# Interface mutations in a nanobody directed at an MxaD family protein

This site on an MxaD family protein from Bacteroidota poses a problem of mixed chemistry. Its helices and loops display nonpolar side chains alongside an aspartate and an asparagine, polar groups that are costly to remove from water without a new partner.

Target sequence: MGNVSVTKSINVSAQSAWEELSSFKGIENYSPIAKSVTTGEGTGATRVCTMPDGAEIDEILNKVDNDNMHFQYAINSEPFPVTGYVSDVKVKPTGDNSCEITWACTYNSAEEVEANMNGLFGGFYNLIIDGLEGHLN

Starting nanobody sequence: QLQLVETGGGLVKPGGSLRLSCVVSGFPLRFYPMAWVRQAPGKELEWVSSIDSFIGITYYEDSVKGRFTISTDNAKNTLYLQMSSLKPEDTAVYYCARLEYFSNAIDYWGQGTQVTVSS

Here is the predicted structure of the unmutated complex.
């Protein structure tokens, strides 16, 4: 079982970060994703992300907890050599204009690809969090 | 089972062009950072260019910037290096390499293809 967790502090308010992330929209504005299309709102919403290489990633929002600033999503793992991908994203206030974001996932894969997938997902989460800080500042 | 096979090398005059190909089997290229590295006679291995095709980012060593272009065709599982304005200093064996995502260390590489730039 693969397990990735990236935690970073950024200089944006928790509320601003949460609103942007939990909308499940516009991720292309702060990540390497080329295009995204969201259908629905809140739990059960879906998002199709198109990567620069043309891969499409279908995502579904499993739950949204606004009180704890936590959402969980799953992805269609057909483009990735993984199954059972579930990601949890949490925002924690650390000041009036600062927060801590934890972006984590679990998944299953063959042992020989696990290290690479951990690197790909972890690197991607780092880029999203840094991009979000740049986008909102 | 994992194979990286380079082709496209040869003898070319200064100012000429070559396109190197690397056909990859045993893993889906799109999920791995890939690189071209080279070794000239009597010299250490030199990084030339790398690509993360999944997120669309490319990197180039300063001496080849503007002359070389790295690219992929993920449907064909193939990595390319388009080389133009070749110089005698570009003479080397060119290797296709798969990188570890975190460390950028080479975990697999091919047999190489010889590029010779000479009058």
């Amino acid at each position: 079982m693969g397990n990735v967790s990236v935690t970073k502090s950024i200089n944006v308010s928790a509320q601003s970060a949460w609103e942007e992330l939990s909308s499940f929209k516009g991720i292309e504005n702060y990540s390497p994703i080329a295009k995204s299309v969201t259908t629905g709102e809140g739990t059960g919403a879906t998002r199709v992300c198109t990567m620069p290489d043309g891969a499409e990633i279908d995502e579904i929002l499993n739950k949204v907890d606004n009180d704890n600033m936590h959402f969980q999503y799953a992805i269609n793992s057909e483009p990735f050599p993984v199954t059972g991908y579930v990601s949890d994203v949490k925002v924690k206030p650390t000041g009036d204009n600062s927060c801590e974001i934890t972006w984590a996932c679990t998944y299953n894969s063959a042992e020989e690809v696990e290290a690479n997938m951990n690197g790909l997902f972890g690197g991607f989460y780092n880029l999203i969090i840094d991009g979000l800080e740049g986008h909102l500042n | 089972q994992l194979q990286l096979v380079e082709t496209g090398g040869g003898l070319v005059k200064p100012g000429g062009s070559l396109r190197l190909s690397c056909v990859v089997s045993g893993f889906p290229l799109r999920f791995y950072p890939m690189a071209w590295v080279r070794q000239a006679p009597g010299k250490e291995l030199e990084w030339v260019s790398s690509i993360d095709s999944f997120i669309g980012i490319t990197y180039y060593e300063d001496s080849v910037k503007g002359r070389f272009t790295i690219s992929t065709d993920n449907a064909k599982n193939t990595l390319y290096l388009q080389m133009s304005s070749l110089k005698p200093e570009d003479t080397a064996v060119y290797y296709c390499a798969r990188l570890e995502y975190f460390s950028n260390a080479i975990d697999y590489w091919g047999q190489g293809t010889q590029v010779t730039v000479s009058s």

Residues are numbered sequentially along each chain, not by an antibody scheme. All structures and binding effects described here are computed and await confirmation by experiment.

In the starting binder's CDR1, Arg30 forms a salt bridge with target Asp53, and Tyr32 rests against target Asn116. Binder Phe31 lies against target Pro79, Phe80, Pro81 and Leu120 and makes a backbone hydrogen bond to Asn116. In CDR2, Phe54 meets target Met51, Phe80 and Leu120, while Ile55 meets target Pro32 and Phe124. Framework Asn74 hydrogen-bonds to target Asp53, and Tyr101 in CDR3 covers target Gly119 and Leu120.

## Mutant 1

The Ser53Pro, Ile55Leu and Ser103Thr mutant shows reduced predicted binding relative to the starting design, which is retained. Binder Leu55 keeps its contacts with target Pro32 and Phe124 and adds Leu127. Binder position 53 still only grazes target Asp53, and position 103 in CDR3 has no lasting partner. These contacts do not explain the decline.

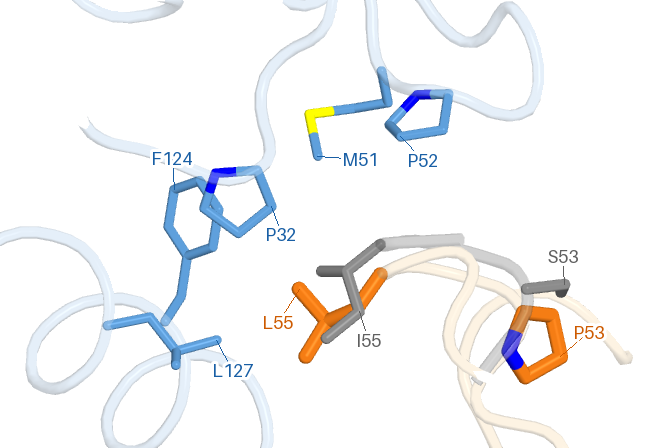
Ile55Leu and Ser53Pro near target Pro32, Phe124 and Leu127, with old side chains gray, new ones orange and target residues blue. Each close-up shows one of several predicted models, with close polar atoms joined by dashes; a bond that most other predictions lack is treated as absent in the text.

## Mutant 2

After Asp52Gln and Phe54Leu, the binder is predicted to bind more tightly, and both CDR2 mutations are carried forward. Leu54 preserves the contacts with target Met51, Phe80 and Leu120, while Gln52 gains a faint one with Leu120. Binder Ile57 now reaches target Leu127, although Phe31 loses target Leu120 and Ile55 loses target Pro32. Removing a charge beside a nonpolar surface may help, as may the smaller leucine, but their effects cannot be separated here.

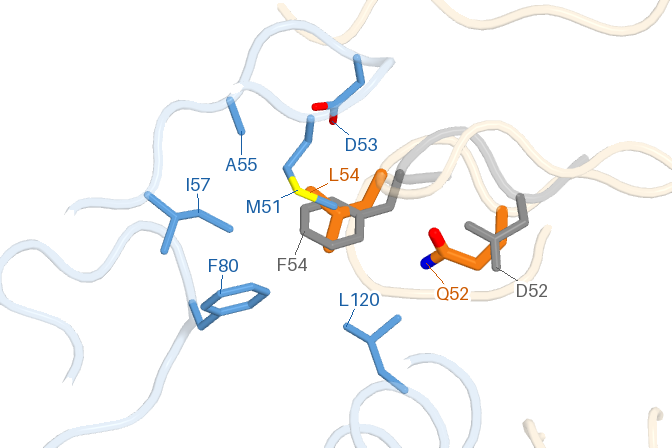
Phe54Leu and Asp52Gln with target Met51, Phe80 and Leu120.

## Mutant 3

The modelled interface after Tyr32His and Ile55Asn is much less stable than that of the best design so far, and both are discarded. The mutant has no reliably defined binding position. Binder Tyr32 previously met target Asn116, and Ile55 met target Phe124. A polar amide may be a poor partner for that phenyl ring, though the histidine could also contribute.

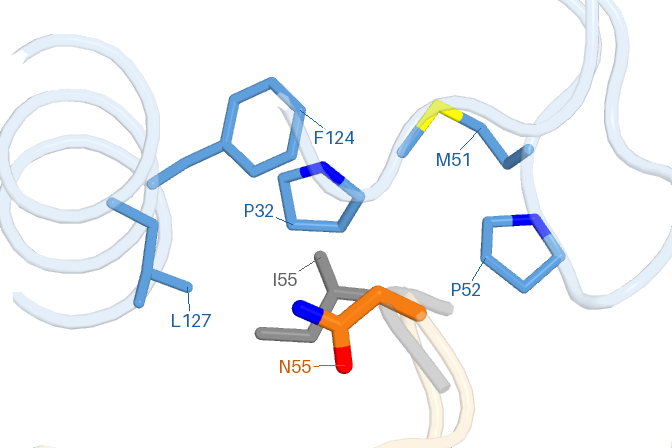
Ile55Asn, overlaid on the earlier design's pose, near target Pro32, Phe124 and Leu127.

## Mutant 4

Ile55Leu and Ile57Leu together are predicted to benefit binding, and both join the best design so far. Binder Leu55 keeps target Phe124 and adds Leu120, which binder Phe31 also regains. Binder Leu57 retains only a light touch on target Leu127. Moving the side-chain branches away from the backbone may let CDR2 fit more closely around target Leu120.

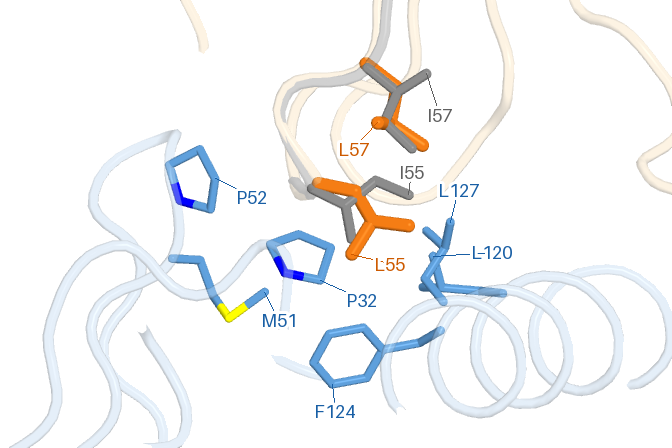
Ile55Leu and Ile57Leu beside target Leu120, Phe124 and Leu127.

## Mutant 5

The Phe31Val, Leu54Tyr and Leu57Trp mutant shows sharply reduced predicted binding and is set aside. No dependable arrangement of the complex emerges. Valine probably cannot span target Pro79, Phe80, Pro81 and Leu120 as binder Phe31 does. The new CDR2 rings also add bulk and polar atoms where leucines faced target Met51, Phe80 and Leu127, so the cause remains open.

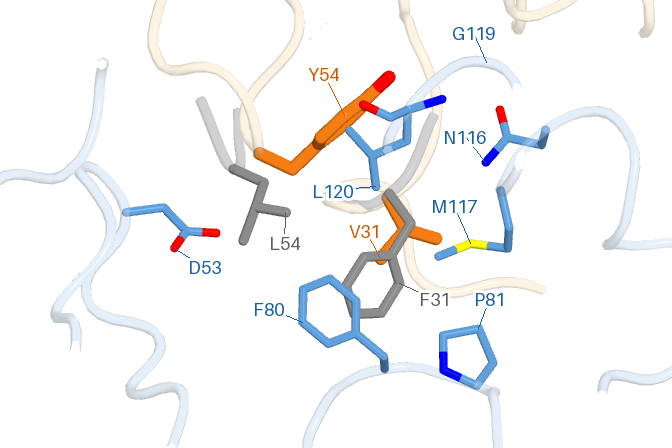
Leu54Tyr and Phe31Val, superimposed on the earlier design's pose, with target Phe80, Pro81, Asn116 and Leu120.

## Mutant 6

After Ser53Pro and Asn104Arg, the binder is expected to bind more loosely, and neither mutation is kept. Proline, like serine, only brushes target Asp53, and CDR3 position 104 makes no persistent contact before or after. The contacts offer no explanation.

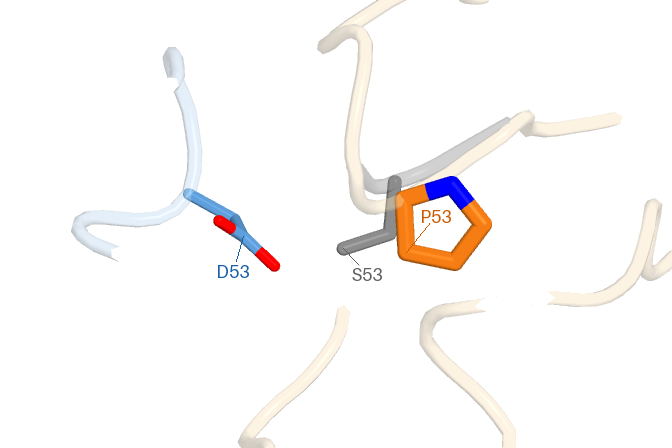
Ser53Pro on the binder beside Asp53 on the target.

## Mutant 7

The interface after Tyr32Arg and Pro33Ser is predicted to be far less stable, and the pair is dropped. The original CDR1 residues both touch target Asn116, the proline only marginally, whereas the mutant cannot be placed with confidence. Exchanging an aromatic face for a flexible cation, or relaxing the proline's backbone constraint, may unsettle this loop.

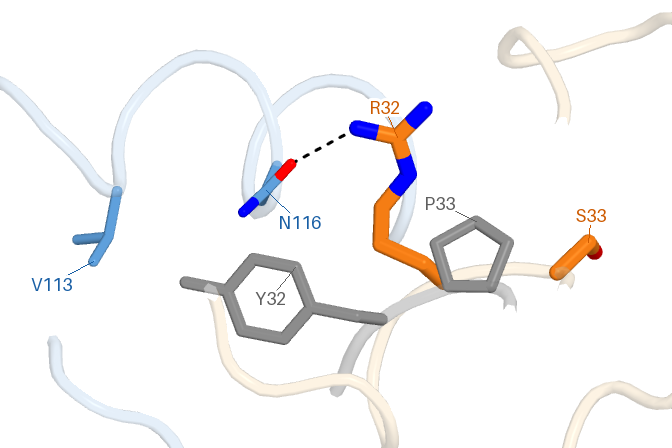
Tyr32Arg and Pro33Ser with target Val113 and Asn116.

## Mutant 8

Leu54Asn with Tyr101Trp is predicted to be strongly detrimental relative to the best design so far, which stands. The bound geometry becomes uncertain. Asparagine brings polarity to a position facing target Met51, Phe80 and Leu120. Tryptophan may also fit poorly where tyrosine lay along target Asn116, Gly119 and Leu120.

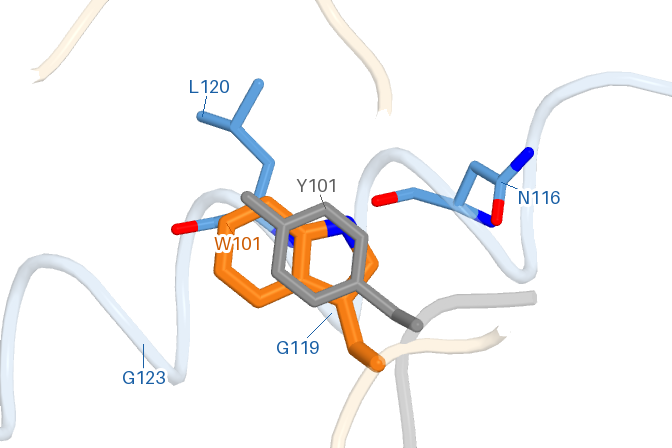
Tyr101Trp near target Asn116, Gly119, Leu120 and Gly123.

## Mutant 9

The Ser53Pro, Leu54Phe and Ser103Thr mutant shows weaker computed binding and is not retained. Restored binder Phe54 contacts the target's Ile57 in addition to Met51, Phe80 and Leu120. Binder Pro53 skims target Asp53, and Thr103 stays unengaged. The result is compatible with a preference for leucine at 54, but does not isolate one.

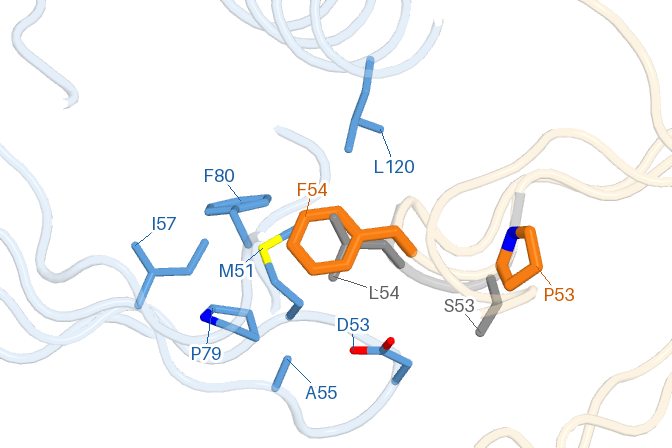
Leu54Phe and Ser53Pro with target Met51, Asp53, Ile57, Phe80 and Leu120.

## Mutant 10

After Tyr101Leu and Phe102Thr, the binder is predicted to bind much more loosely, so both aromatic residues stay. Leu101 still meets target Gly119 and Leu120 but loses Asn116, and Thr102 gives up the phenylalanine's contact with Gly119. Because glycine has no side chain, it leaves a shallow patch on the helix that flat rings may cover best.

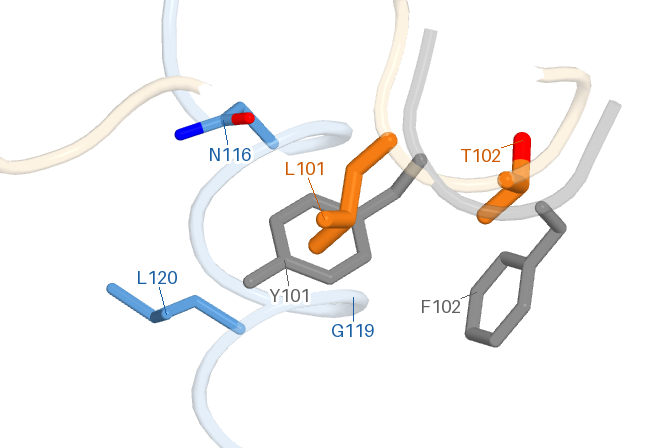
Tyr101Leu and Phe102Thr beside target Asn116, Gly119 and Leu120.

## Mutant 11

The computed interface after Ser53Asp and Tyr101Val is much less stable, and the mutant is discarded. The new binder aspartate sits close to target Asp53, where the negative charges probably repel, and the hydrogen bond from binder Asn74 disappears. The short Val101 retains target Gly119 but loses Asn116 and Leu120. Either mutation could be costly.

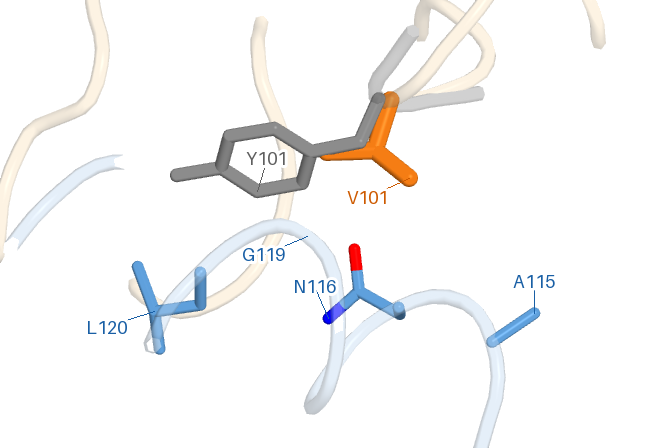
Tyr101Val with target Ala115, Asn116, Gly119 and Leu120.

## Mutant 12

Ser53Pro, Leu55Ile and Phe102Tyr are together expected to be detrimental to binding and are not adopted. Binder Ile55 keeps target Phe124 but trades Leu120 for Pro32. Binder Tyr102 preserves the contact with target Gly119, and Pro53 remains at the edge of target Asp53. The exchange at 55 is a plausible cause, although it is not tested alone.

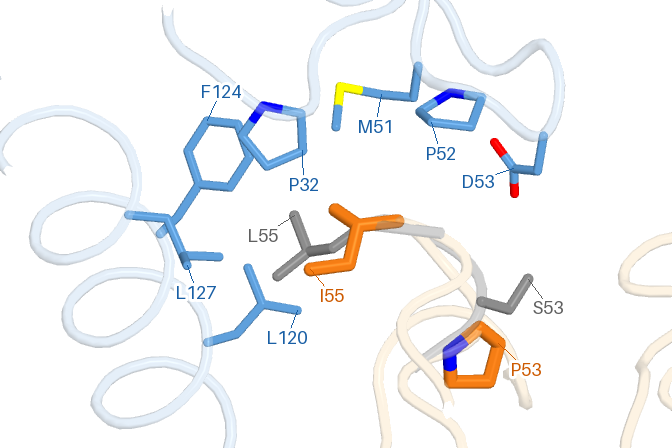
Leu55Ile and Ser53Pro near target Pro32, Asp53, Leu120 and Phe124.

## Mutant 13

The Tyr32Arg and Leu54Ser mutant shows greatly reduced predicted binding and is dropped. Its placement on the target is unresolved. Serine is probably too small and polar to replace leucine against target Met51, Phe80 and Leu120, and arginine removes the ring beside target Asn116.

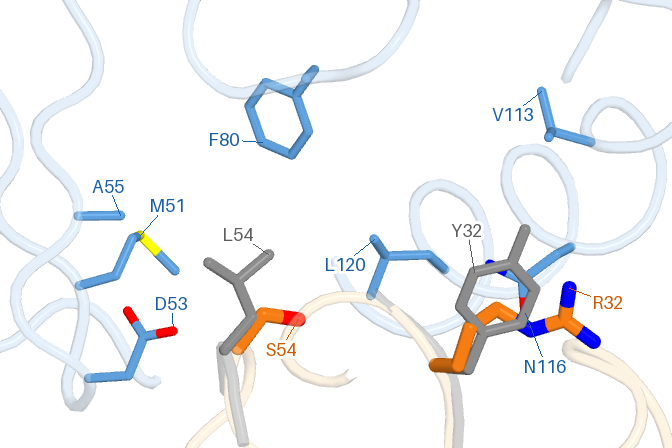
Leu54Ser and Tyr32Arg, overlaid on the earlier design's pose, with target Met51, Phe80, Asn116 and Leu120.

## Mutant 14

After Arg30Lys and Tyr101Thr, the binder is expected to bind far more loosely, and neither is kept. Lys30 preserves the salt bridge to target Asp53. Thr101 hydrogen-bonds to target Asn116 and keeps Gly119, but loses Leu120. Elsewhere, binder Phe31 exchanges target Pro79 and Leu120 for Met117, Leu54 loses target Met51, and Leu55 gains target Gly123 and Leu127. The new interactions apparently do not repay the disrupted nonpolar packing.

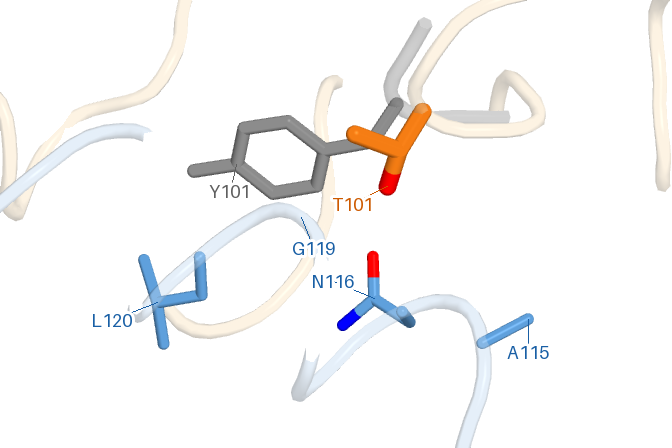
Tyr101Thr beside target Ala115, Asn116, Gly119 and Leu120.

## Mutant 15

The interface after Pro33Ile, Ser53Pro and Thr58Ile is predicted to be more stable, and all three are carried forward. Ile33 loses a marginal contact with target Asn116, Pro53 lightly touches target Pro52 as well as Asp53, and CDR2 position 58 still has no steady partner. Binder Leu57, however, settles against target Leu127. An indirect effect on loop shape is possible. Since Ser53Pro also occurs in mutants with weaker predicted binding, it cannot be credited alone.

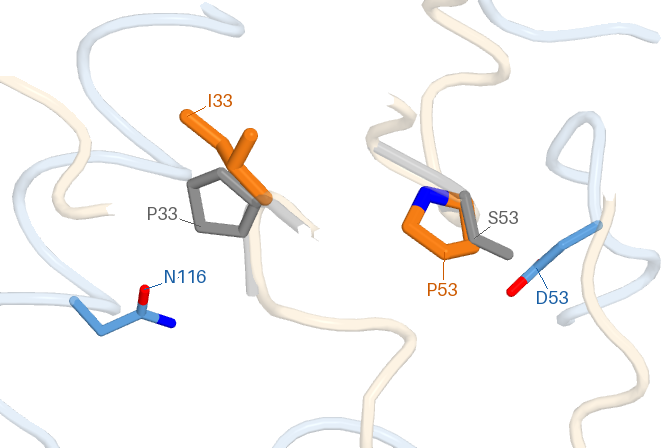
Ser53Pro and Pro33Ile with target Asp53 and Asn116.

## Mutant 16

Tyr32Arg with Tyr101Val is computed to be highly detrimental to binding, leaving the best design so far unchanged. Arg32 adds a hydrogen bond to target Asn116, but Val101 no longer reaches target Leu120. Binder Phe31 loses target Pro79 and its backbone hydrogen bond to Asn116. New contacts from Phe31 to target Met117 and from Leu55 to target Pro32 seem insufficient to compensate.

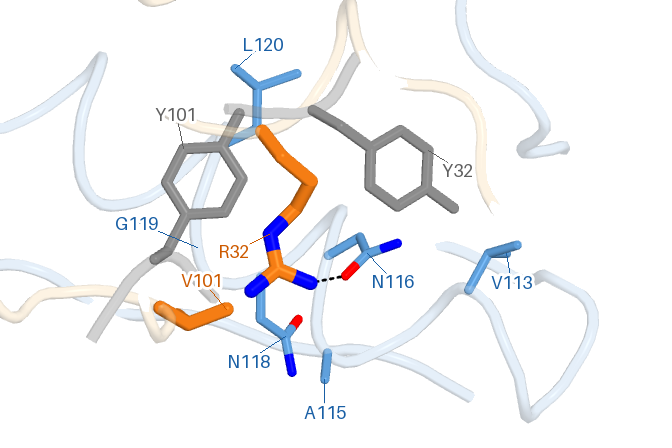
Tyr101Val and Tyr32Arg near target Val113, Asn116, Gly119 and Leu120.

## Mutant 17

The Phe31Tyr and Tyr101Asp mutant shows much weaker modelled binding and is set aside. Tyr31 keeps the phenylalanine's interactions except that with target Pro79. Asp101 leaves target Asn116, Gly119 and Leu120 and touches only Ala115. A short carboxylate is probably ill suited to this helix face, though the added hydroxyl at 31 may share the blame.

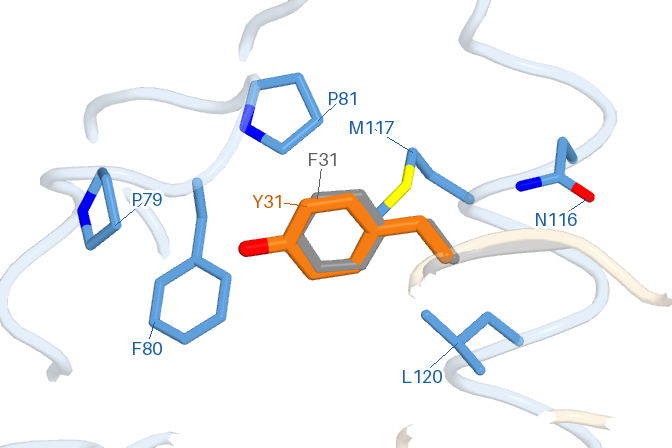
Phe31Tyr with target Pro79, Phe80, Pro81, Asn116 and Leu120.

## Mutant 18

After Pro53Asn and Leu57Phe, the binder is predicted to bind more loosely, and both mutations are discarded. Asn53 still grazes target Asp53 but no longer Pro52, while Phe57 keeps target Leu127 and adds Pro32. The contacts give no clear reason for the decline.

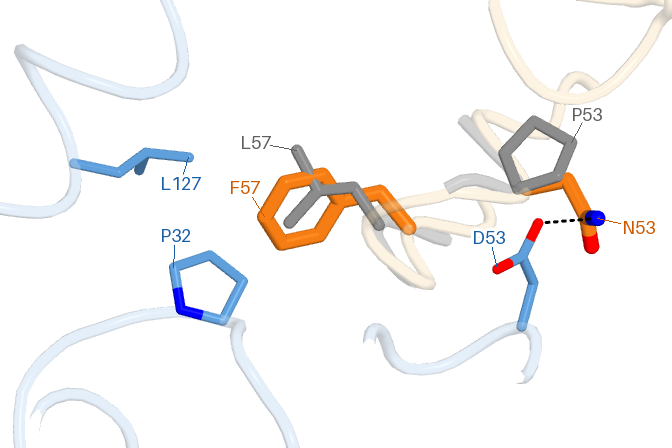
Leu57Phe and Pro53Asn beside target Pro32, Asp53 and Leu127.

## The resulting design and the target's preferences

The best design overall is mutant 15, which carries Pro33Ile, Asp52Gln, Ser53Pro, Phe54Leu, Ile55Leu, Ile57Leu and Thr58Ile. Its predicted binding is far better than that of the starting nanobody, and its interface is modelled with confidence.

Final sequence: QLQLVETGGGLVKPGGSLRLSCVVSGFPLRFYIMAWVRQAPGKELEWVSSIQPLLGLIYYEDSVKGRFTISTDNAKNTLYLQMSSLKPEDTAVYYCARLEYFSNAIDYWGQGTQVTVSS

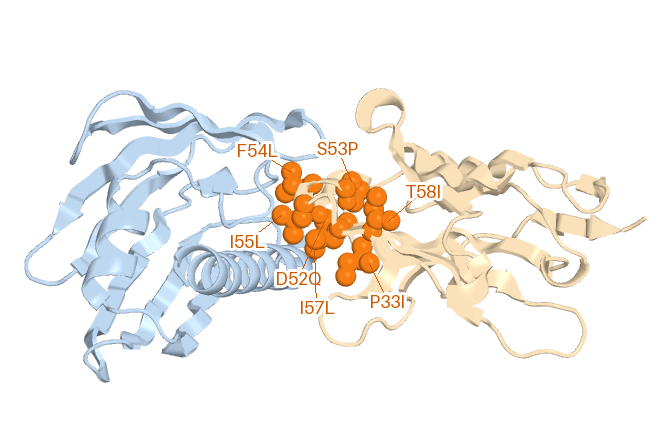
The whole final complex, with the target pale blue, the binder pale orange and side chains that differ from the start as orange spheres.

The predictions favor a binder that surrounds target Leu120 with aromatic rings from CDR1 and CDR3 and leucines from CDR2. Binder Phe31 links the target's Pro79 to Pro81 loop with the neighboring helix, where binder Tyr32, Tyr101 and Phe102 together cover Asn116, Gly119 and Leu120. Leucine is the favored residue at binder position 54 against target Met51 and Phe80, at 55 against Phe124, and at 57 against Leu127. Target Asp53 is served by a positive charge at binder position 30 and a hydrogen bond from Asn74.

The predictions disfavor small polar residues at binder positions 54 and 55, a negative charge beside target Asp53, and larger aromatic residues at binder positions 54 and 57. Every mutant that replaces binder Phe31, Tyr32 or Tyr101 fares far worse, even when a new hydrogen bond forms. Because the mutations all occur in combination, these individual preferences remain inferences. Taken together, they favor preserving those aromatic residues and refining the fit around them with moderately sized nonpolar side chains.